Target, a DUF3861 domain-containing protein from Bacteria: MNSYSYRVTVEPLTGSKGEPVEATALSFVIKNHDDILAIAERAKGRAGLDEETSTALAISLKMFSEVMLLNRKNPLFENIQGPFRDFIQAFKAAGKTDRAE
Starting binder, a 76-residue minibinder: NNGENPTEEELEELGEEYKEKFKEEYGEDMTDSEKDFMKYLLRKIQEEIDSGEASWTIDEVREILEMFIDFKFPDN

A model of the two together, with the target as the first chain:
Amino acid sequence: MNSYSYRVTVEPLTGSKGEPVEATALSFVIKNHDDILAIAERAKGRAGLDEETSTALAISLKMFSEVMLLNRKNPLFENIQGPFRDFIQAFKAAGKTDRAE
Amino acid sequence: NNGENPTEEELEELGEEYKEKFKEEYGEDMTDSEKDFMKYLLRKIQEEIDSGEASWTIDEVREILEMFIDFKFPDN
């Protein structure tokens, strides 16, 4: 099966008060059927968000959607599916508005 | 409302239907990885039915395929 594999790393930089942190980074492997790096690049600045915020959002949405698709029967997702689909449509529509020029 | 699982042939037909819906929605064919992922979803459903781990209705399978198509983003 063709899929992309990624290592996701969360590296602590500072604590909640801005103090330096010596905590170990968290790393884990995910798979996705999409090129999520290309998607995040295309999503930069969408909906009036700055680049870091839109990147975090795009990556989060792709990671969450893949988990949901692969775990459809898990009741954890039962009440979020509809609202999530609506959010995705709004996010996609924001891209069309930004590029209509 | 007898809740019968879809047959293997019905799942294959849904896969073909959603390839066409994808092309209508986005104006392009699925990539190889998108096709493989949809096939994987359908194969996993078939395996759950065959093992008795889960039952599926046709409508439930349609919903996951609709979500799969909707989650292609950003488009453009």

The binder meets the target mainly through its second and third helices and the loop that ends its chain. The target's side of the site is mixed. Leu61, Leu69, Leu70, Ile88 and Phe91 offer greasy surface, while Lys62, Arg72, Lys73, Arg85 and Lys92 ring it with positive charge. Asp34 and Glu66 add a little negative charge. In the starting design, binder Phe37, Phe68, Phe71 and Phe73 lay against the greasy parts, and binder Glu60, Glu63 and Asp70 paired with the basic ones.

Every structure and every outcome below, whether a gain, a loss or no change, was computed, not measured. Each edit was made on the parent sequence, meaning the best design up to that point.

## Trial 1: Phe73Tyr

Binder Phe73 sat in the closing loop, its ring against target Leu61, Lys62, Ile88, Phe91 and Lys92. The edit kept the ring and added a hydroxyl group.

The new design ranked level with the parent sequence, which stayed in place. Tyr73 held on to most of the same neighbors, gaining target Ile39 and losing Lys92. The likely reason for the tie is that one aromatic ring did much the same work as the other.

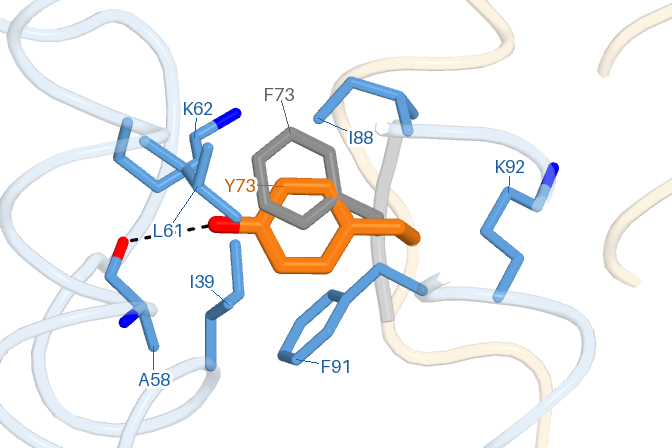
Binder edit Phe73Tyr beside target Ile39, Leu61, Lys62, Ile88, Phe91 and Lys92, with the old side chain in gray, the new one in orange and the target in blue. Throughout, dashed lines are the polar contacts of just the one model drawn; the text goes by what most predictions agree on, which may be fewer bonds.

## Trial 2: Glu63Leu

Glu63, on the binder's third helix, formed a salt bridge with target Arg72. Leucine is of middling size but carries no charge, so the edit gave up that pairing.

The ranking did not move, and the parent sequence was kept. Leu63 made only faint contact with target Gln81, Gly82 and Arg85. Elsewhere, binder Asp75 gained a salt bridge with target Arg42, while binder Ser33 and Asp36 each lost a contact at the target's first residues. The new salt bridge may have offset the lost one.

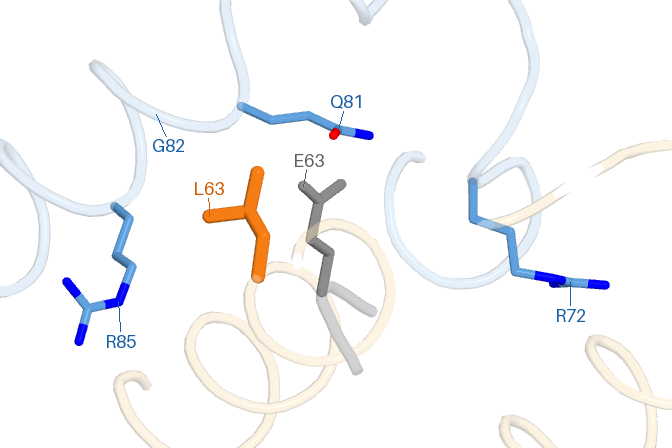
Binder edit Glu63Leu beside target Arg72, Gln81, Gly82 and Arg85.

## Trial 3: Glu34Lys

Glu34, on the binder's second helix, stood close to target Asp34, so two negative charges faced each other. Lysine reversed the binder's charge.

Even so, the edited design ranked about the same, and the parent sequence carried on. Lys34 formed a salt bridge with target Asp34 and a hydrogen bond with target His33. Binder Glu66 also gained a salt bridge with target Arg85, but binder Asp36 lost its hydrogen bond to the backbone of target Asn2. Perhaps the losses nearby canceled the better charge match.

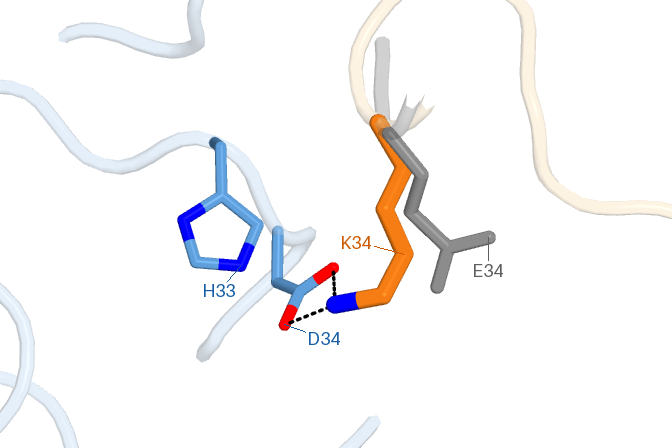
Binder edit Glu34Lys beside target His33 and Asp34.

## Trial 4: Glu34Arg

The same binder position was edited again, this time to arginine, which is also positive but larger. The parent sequence still had Glu34 there, facing target Asp34.

Again there was no real change in rank, and the edit was not carried forward. Arg34 paired with target Asp34 and lay against His33, but it also came near the positive charge of target Lys62. The shifts elsewhere matched those seen with lysine. The crowding of like charges at Lys62 could have taken back some of what the salt bridge gave.

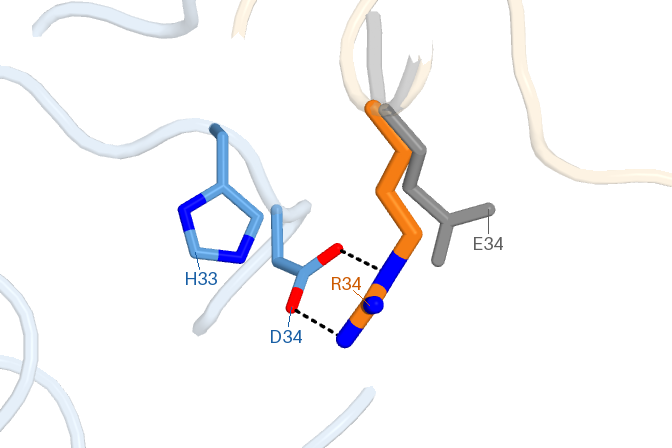
Binder edit Glu34Arg beside target His33 and Asp34.

## Trial 5: Phe73Ile

This edit returned to the closing loop, where the parent sequence still had Phe73 against target Leu61, Lys62, Ile88, Phe91 and Lys92. Isoleucine is greasy too, but smaller, branched and without a ring.

This design ranked higher and became the new parent sequence. Ile73 touched target Ile39, Lys62 and Phe91, and its backbone formed a hydrogen bond with target Arg42. The listed side-chain contacts were fewer, so the gain may owe something to that backbone bond and to a compact greasy side chain suiting the pocket.

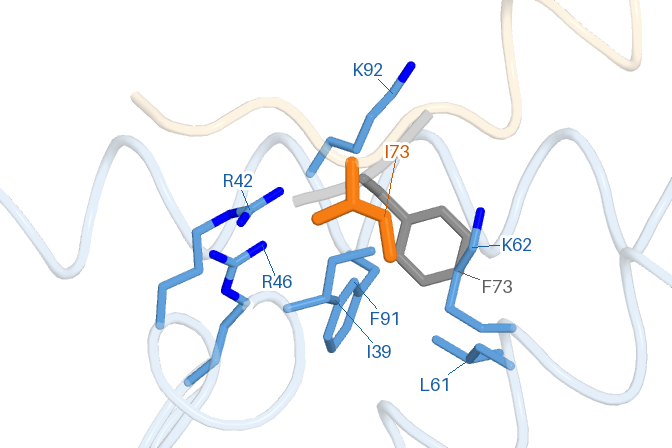
Binder edit Phe73Ile beside target Ile39, Arg42, Arg46, Leu61, Lys62, Phe91 and Lys92.

## Trial 6: Ile64Leu

Ile64, on the binder's third helix, rested against target Arg72 in the parent sequence. Leucine has the same number of atoms, with its branch one carbon farther out.

The swap ranked higher, and Leu64 was carried forward. The new side chain kept target Arg72 and added Leu69. A likely reason is the extra greasy contact with Leu69, gained without any change in size or charge.

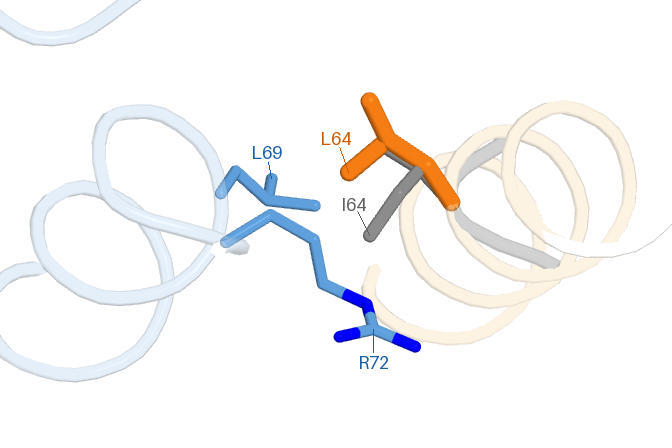
Binder edit Ile64Leu beside target Leu69 and Arg72.

## Trial 7: Asp70Leu

Asp70, near the end of the binder's third helix, formed a salt bridge with target Arg85, and its backbone bonded to target Lys92. The edit replaced the charged side chain with a greasy one.

The result ranked lower, so Asp70 stayed. Leu70 did lie against target Arg85, Ile88, Gln89 and Lys92, and the backbone bond survived. The salt bridge to Arg85 was gone, however, as was the one between binder Asp75 and target Arg42. Here, between two basic residues, a negative charge was probably worth more than added greasy contact.

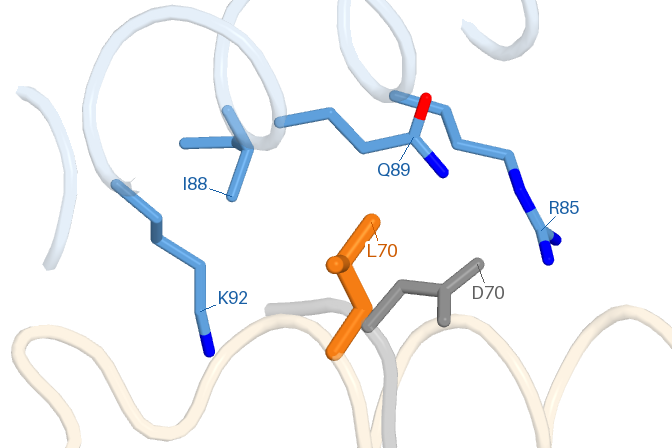
Binder edit Asp70Leu beside target Arg85, Ile88, Gln89 and Lys92.

## Trial 8: Ser33Gln

Ser33, at the start of the binder's second helix, touched target Asn2 and formed a hydrogen bond with the backbone of target His33. Glutamine is also polar, but longer.

The two designs ranked about equally, and the parent sequence was retained. Gln33 only grazed target Tyr4 and His33, and binder Asp36 lost its packing on target Asn2. The contacts alone would suggest a loss, so they do not explain the tie.

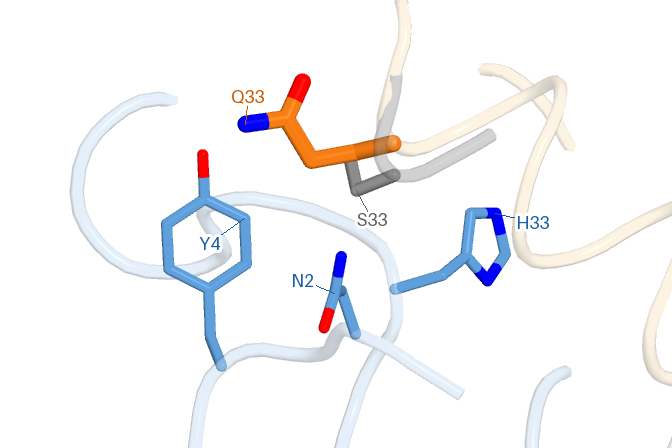
Binder edit Ser33Gln beside target Asn2, Tyr4 and His33.

## Trial 9: Pro74Ser

Pro74, in the closing loop, lay against target Lys92, and its backbone formed a hydrogen bond with target Arg42. Serine is smaller, polar and more flexible.

The edited design ranked lower and was set aside. Ser74 hardly reached Lys92, and the backbone bonds to target Arg42 from both position 74 and neighboring Ile73 were lost. Binder Asp75 did pick up a salt bridge with target Arg46. A looser loop, no longer held by proline's rigid ring, is a plausible cause.

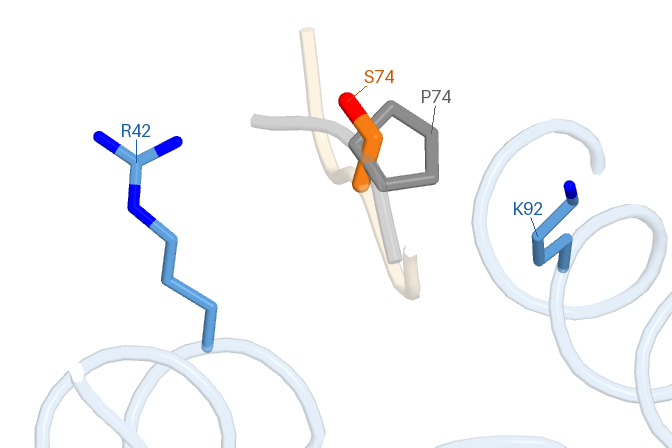
Binder edit Pro74Ser beside target Arg42 and Lys92.

## Trial 10: Glu60Arg

Glu60, on the binder's third helix, formed a salt bridge with target Lys73. Arginine turned a negative side chain into a positive one.

The change ranked lower, leaving the parent sequence as it was. Arg60 made only slight contact with target Arg72. Binder Glu48 took up a salt bridge with Lys73, but binder Lys44 and Ser55 each lost a hydrogen bond to the target. The simplest reading is that a positive side chain is poorly placed beside Arg72 and Lys73.

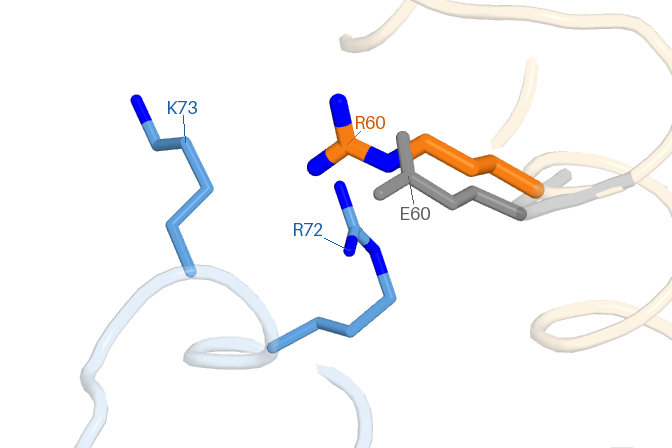
Binder edit Glu60Arg beside target Arg72 and Lys73.

## Trial 11: Phe37Tyr

Phe37, on the binder's second helix, was packed among target His33, Glu66, Leu69 and Leu70. Tyrosine kept the ring and added a polar hydroxyl group.

This version ranked lower, and Phe37 remained. Tyr37 gained a hydrogen bond with target Glu66 and a contact with Met1, but lost Leu69. Binder Asp36 also let go of target Asn2. It may be that the new hydrogen bond did not repay placing a polar group in a largely greasy spot.

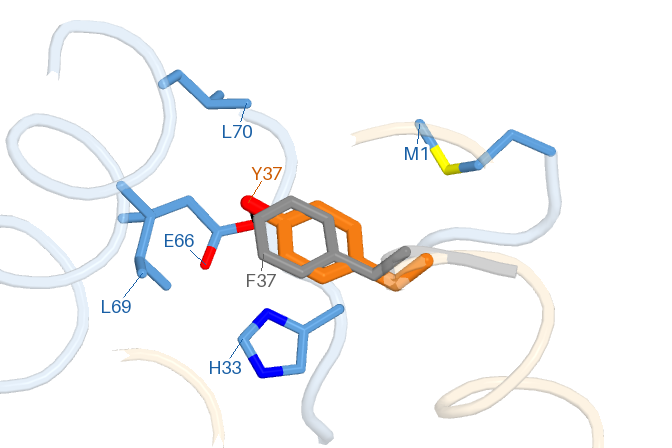
Binder edit Phe37Tyr beside target Met1, His33, Glu66, Leu69 and Leu70.

## Trial 12: Trp56Tyr

Trp56, in the loop before the binder's third helix, spread over target Arg72 and Lys73. Tyrosine is aromatic as well, but smaller.

With the smaller ring, the design ranked lower, and the tryptophan was kept. Tyr56 still covered Lys73 but no longer Arg72, and binder Met67 lost its contact with target Leu69. The reduced aromatic surface over the two basic side chains probably explains at least part of the drop.

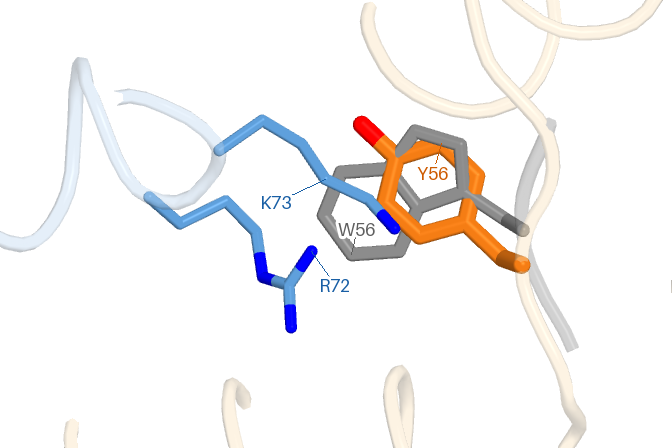
Binder edit Trp56Tyr beside target Arg72 and Lys73.

## Trial 13: Asn76Ser

Asn76, the binder's last residue, rested against target Arg99. Serine is shorter, though still polar.

The ranking held steady, and the parent sequence was unchanged. Ser76 scarcely met Arg99. The side chain at this chain end probably contributed little to begin with.

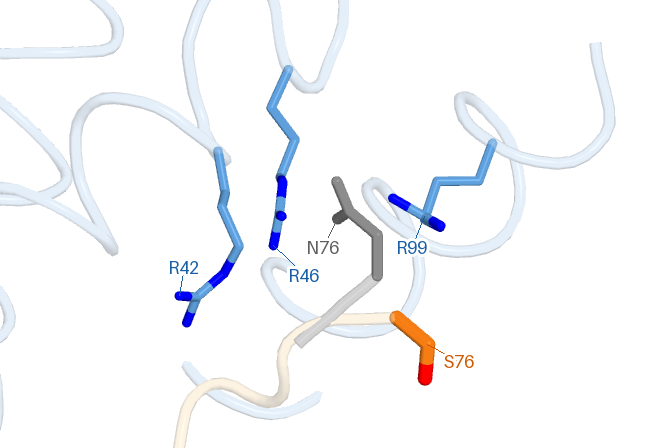
Binder edit Asn76Ser beside target Arg42, Arg46 and Arg99.

## Trial 14: Met67Leu

Met67, on the binder's third helix, touched target Met68, Leu69, Arg72, Gln81 and Arg85. Leucine is similarly greasy but shorter.

The pair ranked level, so Met67 stayed. Leu67 kept only Gln81 and Arg85. That several contacts could go without a change in rank suggests that greasy character mattered more here than reach.

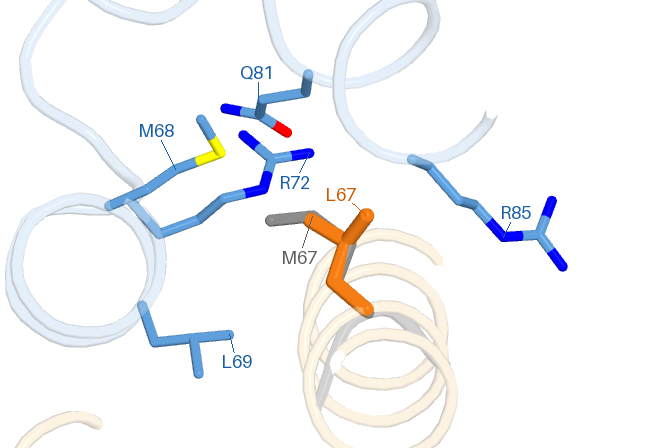
Binder edit Met67Leu beside target Met68, Leu69, Arg72, Gln81 and Arg85.

## Trial 15: Leu41Ile

Leu41, on the binder's second helix, only skimmed target Leu69 and Leu70. The edit moved the side chain's branch closer to the backbone.

Nothing shifted in the ranking, and the parent sequence stood. Ile41 skimmed the same two residues, as might be expected from a swap of like for like at the rim of the contact.

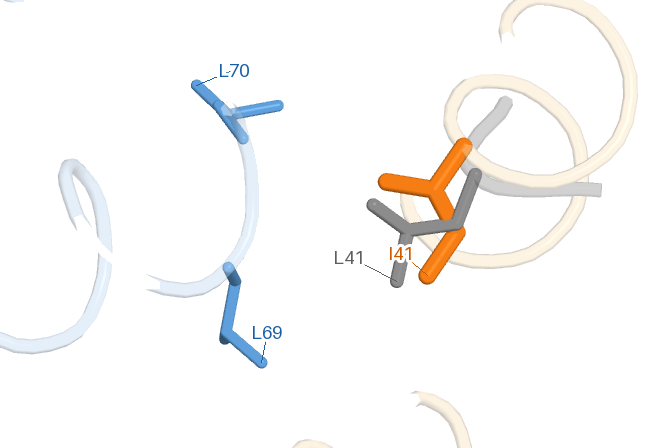
Binder edit Leu41Ile beside target Leu69 and Leu70.

## Trial 16: Lys72His

Lys72, in the loop just after the binder's third helix, met the target through a backbone hydrogen bond to Lys92. Its side chain had no listed contact. Histidine is smaller, aromatic and usually less positively charged.

The edited design ranked higher and became the parent sequence. The backbone bond to Lys92 remained. Elsewhere, binder Glu63 switched its salt bridge from target Arg72 to Arg85, Ile73 gained target Leu61, and Phe71 lost two contacts. These mixed changes do not clearly explain the gain.

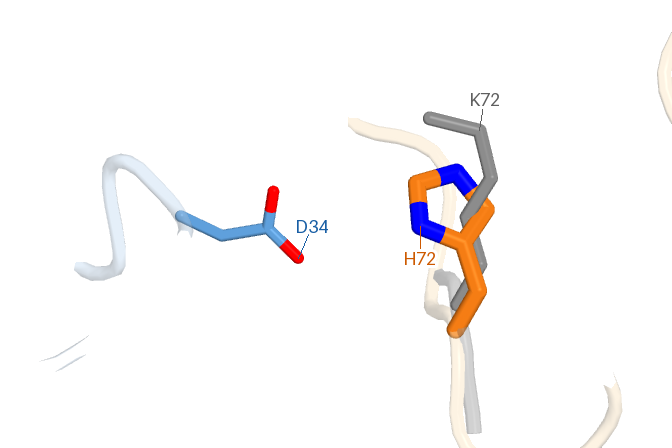
Binder edit Lys72His, with target Asp34 drawn.

## The final design

The best design of all combined Phe73Ile, Ile64Leu and Lys72His. It ranked far higher than the start, with a confidently predicted interface.

Final binder: NNGENPTEEELEELGEEYKEKFKEEYGEDMTDSEKDFMKYLLRKIQEEIDSGEASWTIDEVRELLEMFIDFHIPDN

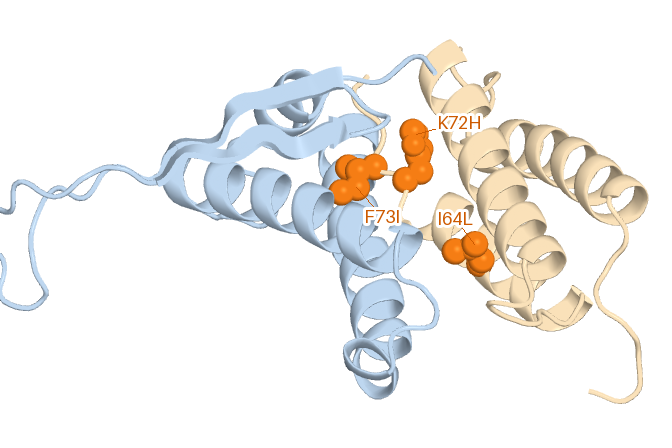
The whole final complex, with the target in pale blue, the binder in pale orange and the side chains that differ from the start as orange spheres.

## What this target wants from a binder

The predictions favor greasy side chains where the binder meets the target's greasy patch. Position 37 favors phenylalanine, and adding a hydroxyl group there ranked lower. Position 64 favors leucine over isoleucine. Position 73 favors isoleucine, while phenylalanine and tyrosine ranked level with each other.

Around the basic rim, they favor negative charge at positions 60 and 70, facing target Lys73 and Arg85. Avoid a positive side chain at 60 and a greasy one at 70. The rule is not universal, since Glu63 could become leucine at no predicted cost. Nor did matching charge guarantee a gain: neither lysine nor arginine at position 34 improved the rank, despite pairing with target Asp34.

Two loop positions also deserve care. Tryptophan at 56 covers Arg72 and Lys73 better than tyrosine did, and proline at 74 is preferred to serine. Histidine at 72 helped for reasons the contacts leave open. Positions 33, 41, 67 and 76 tolerated the single swap tried at each, so they look like freer places to vary.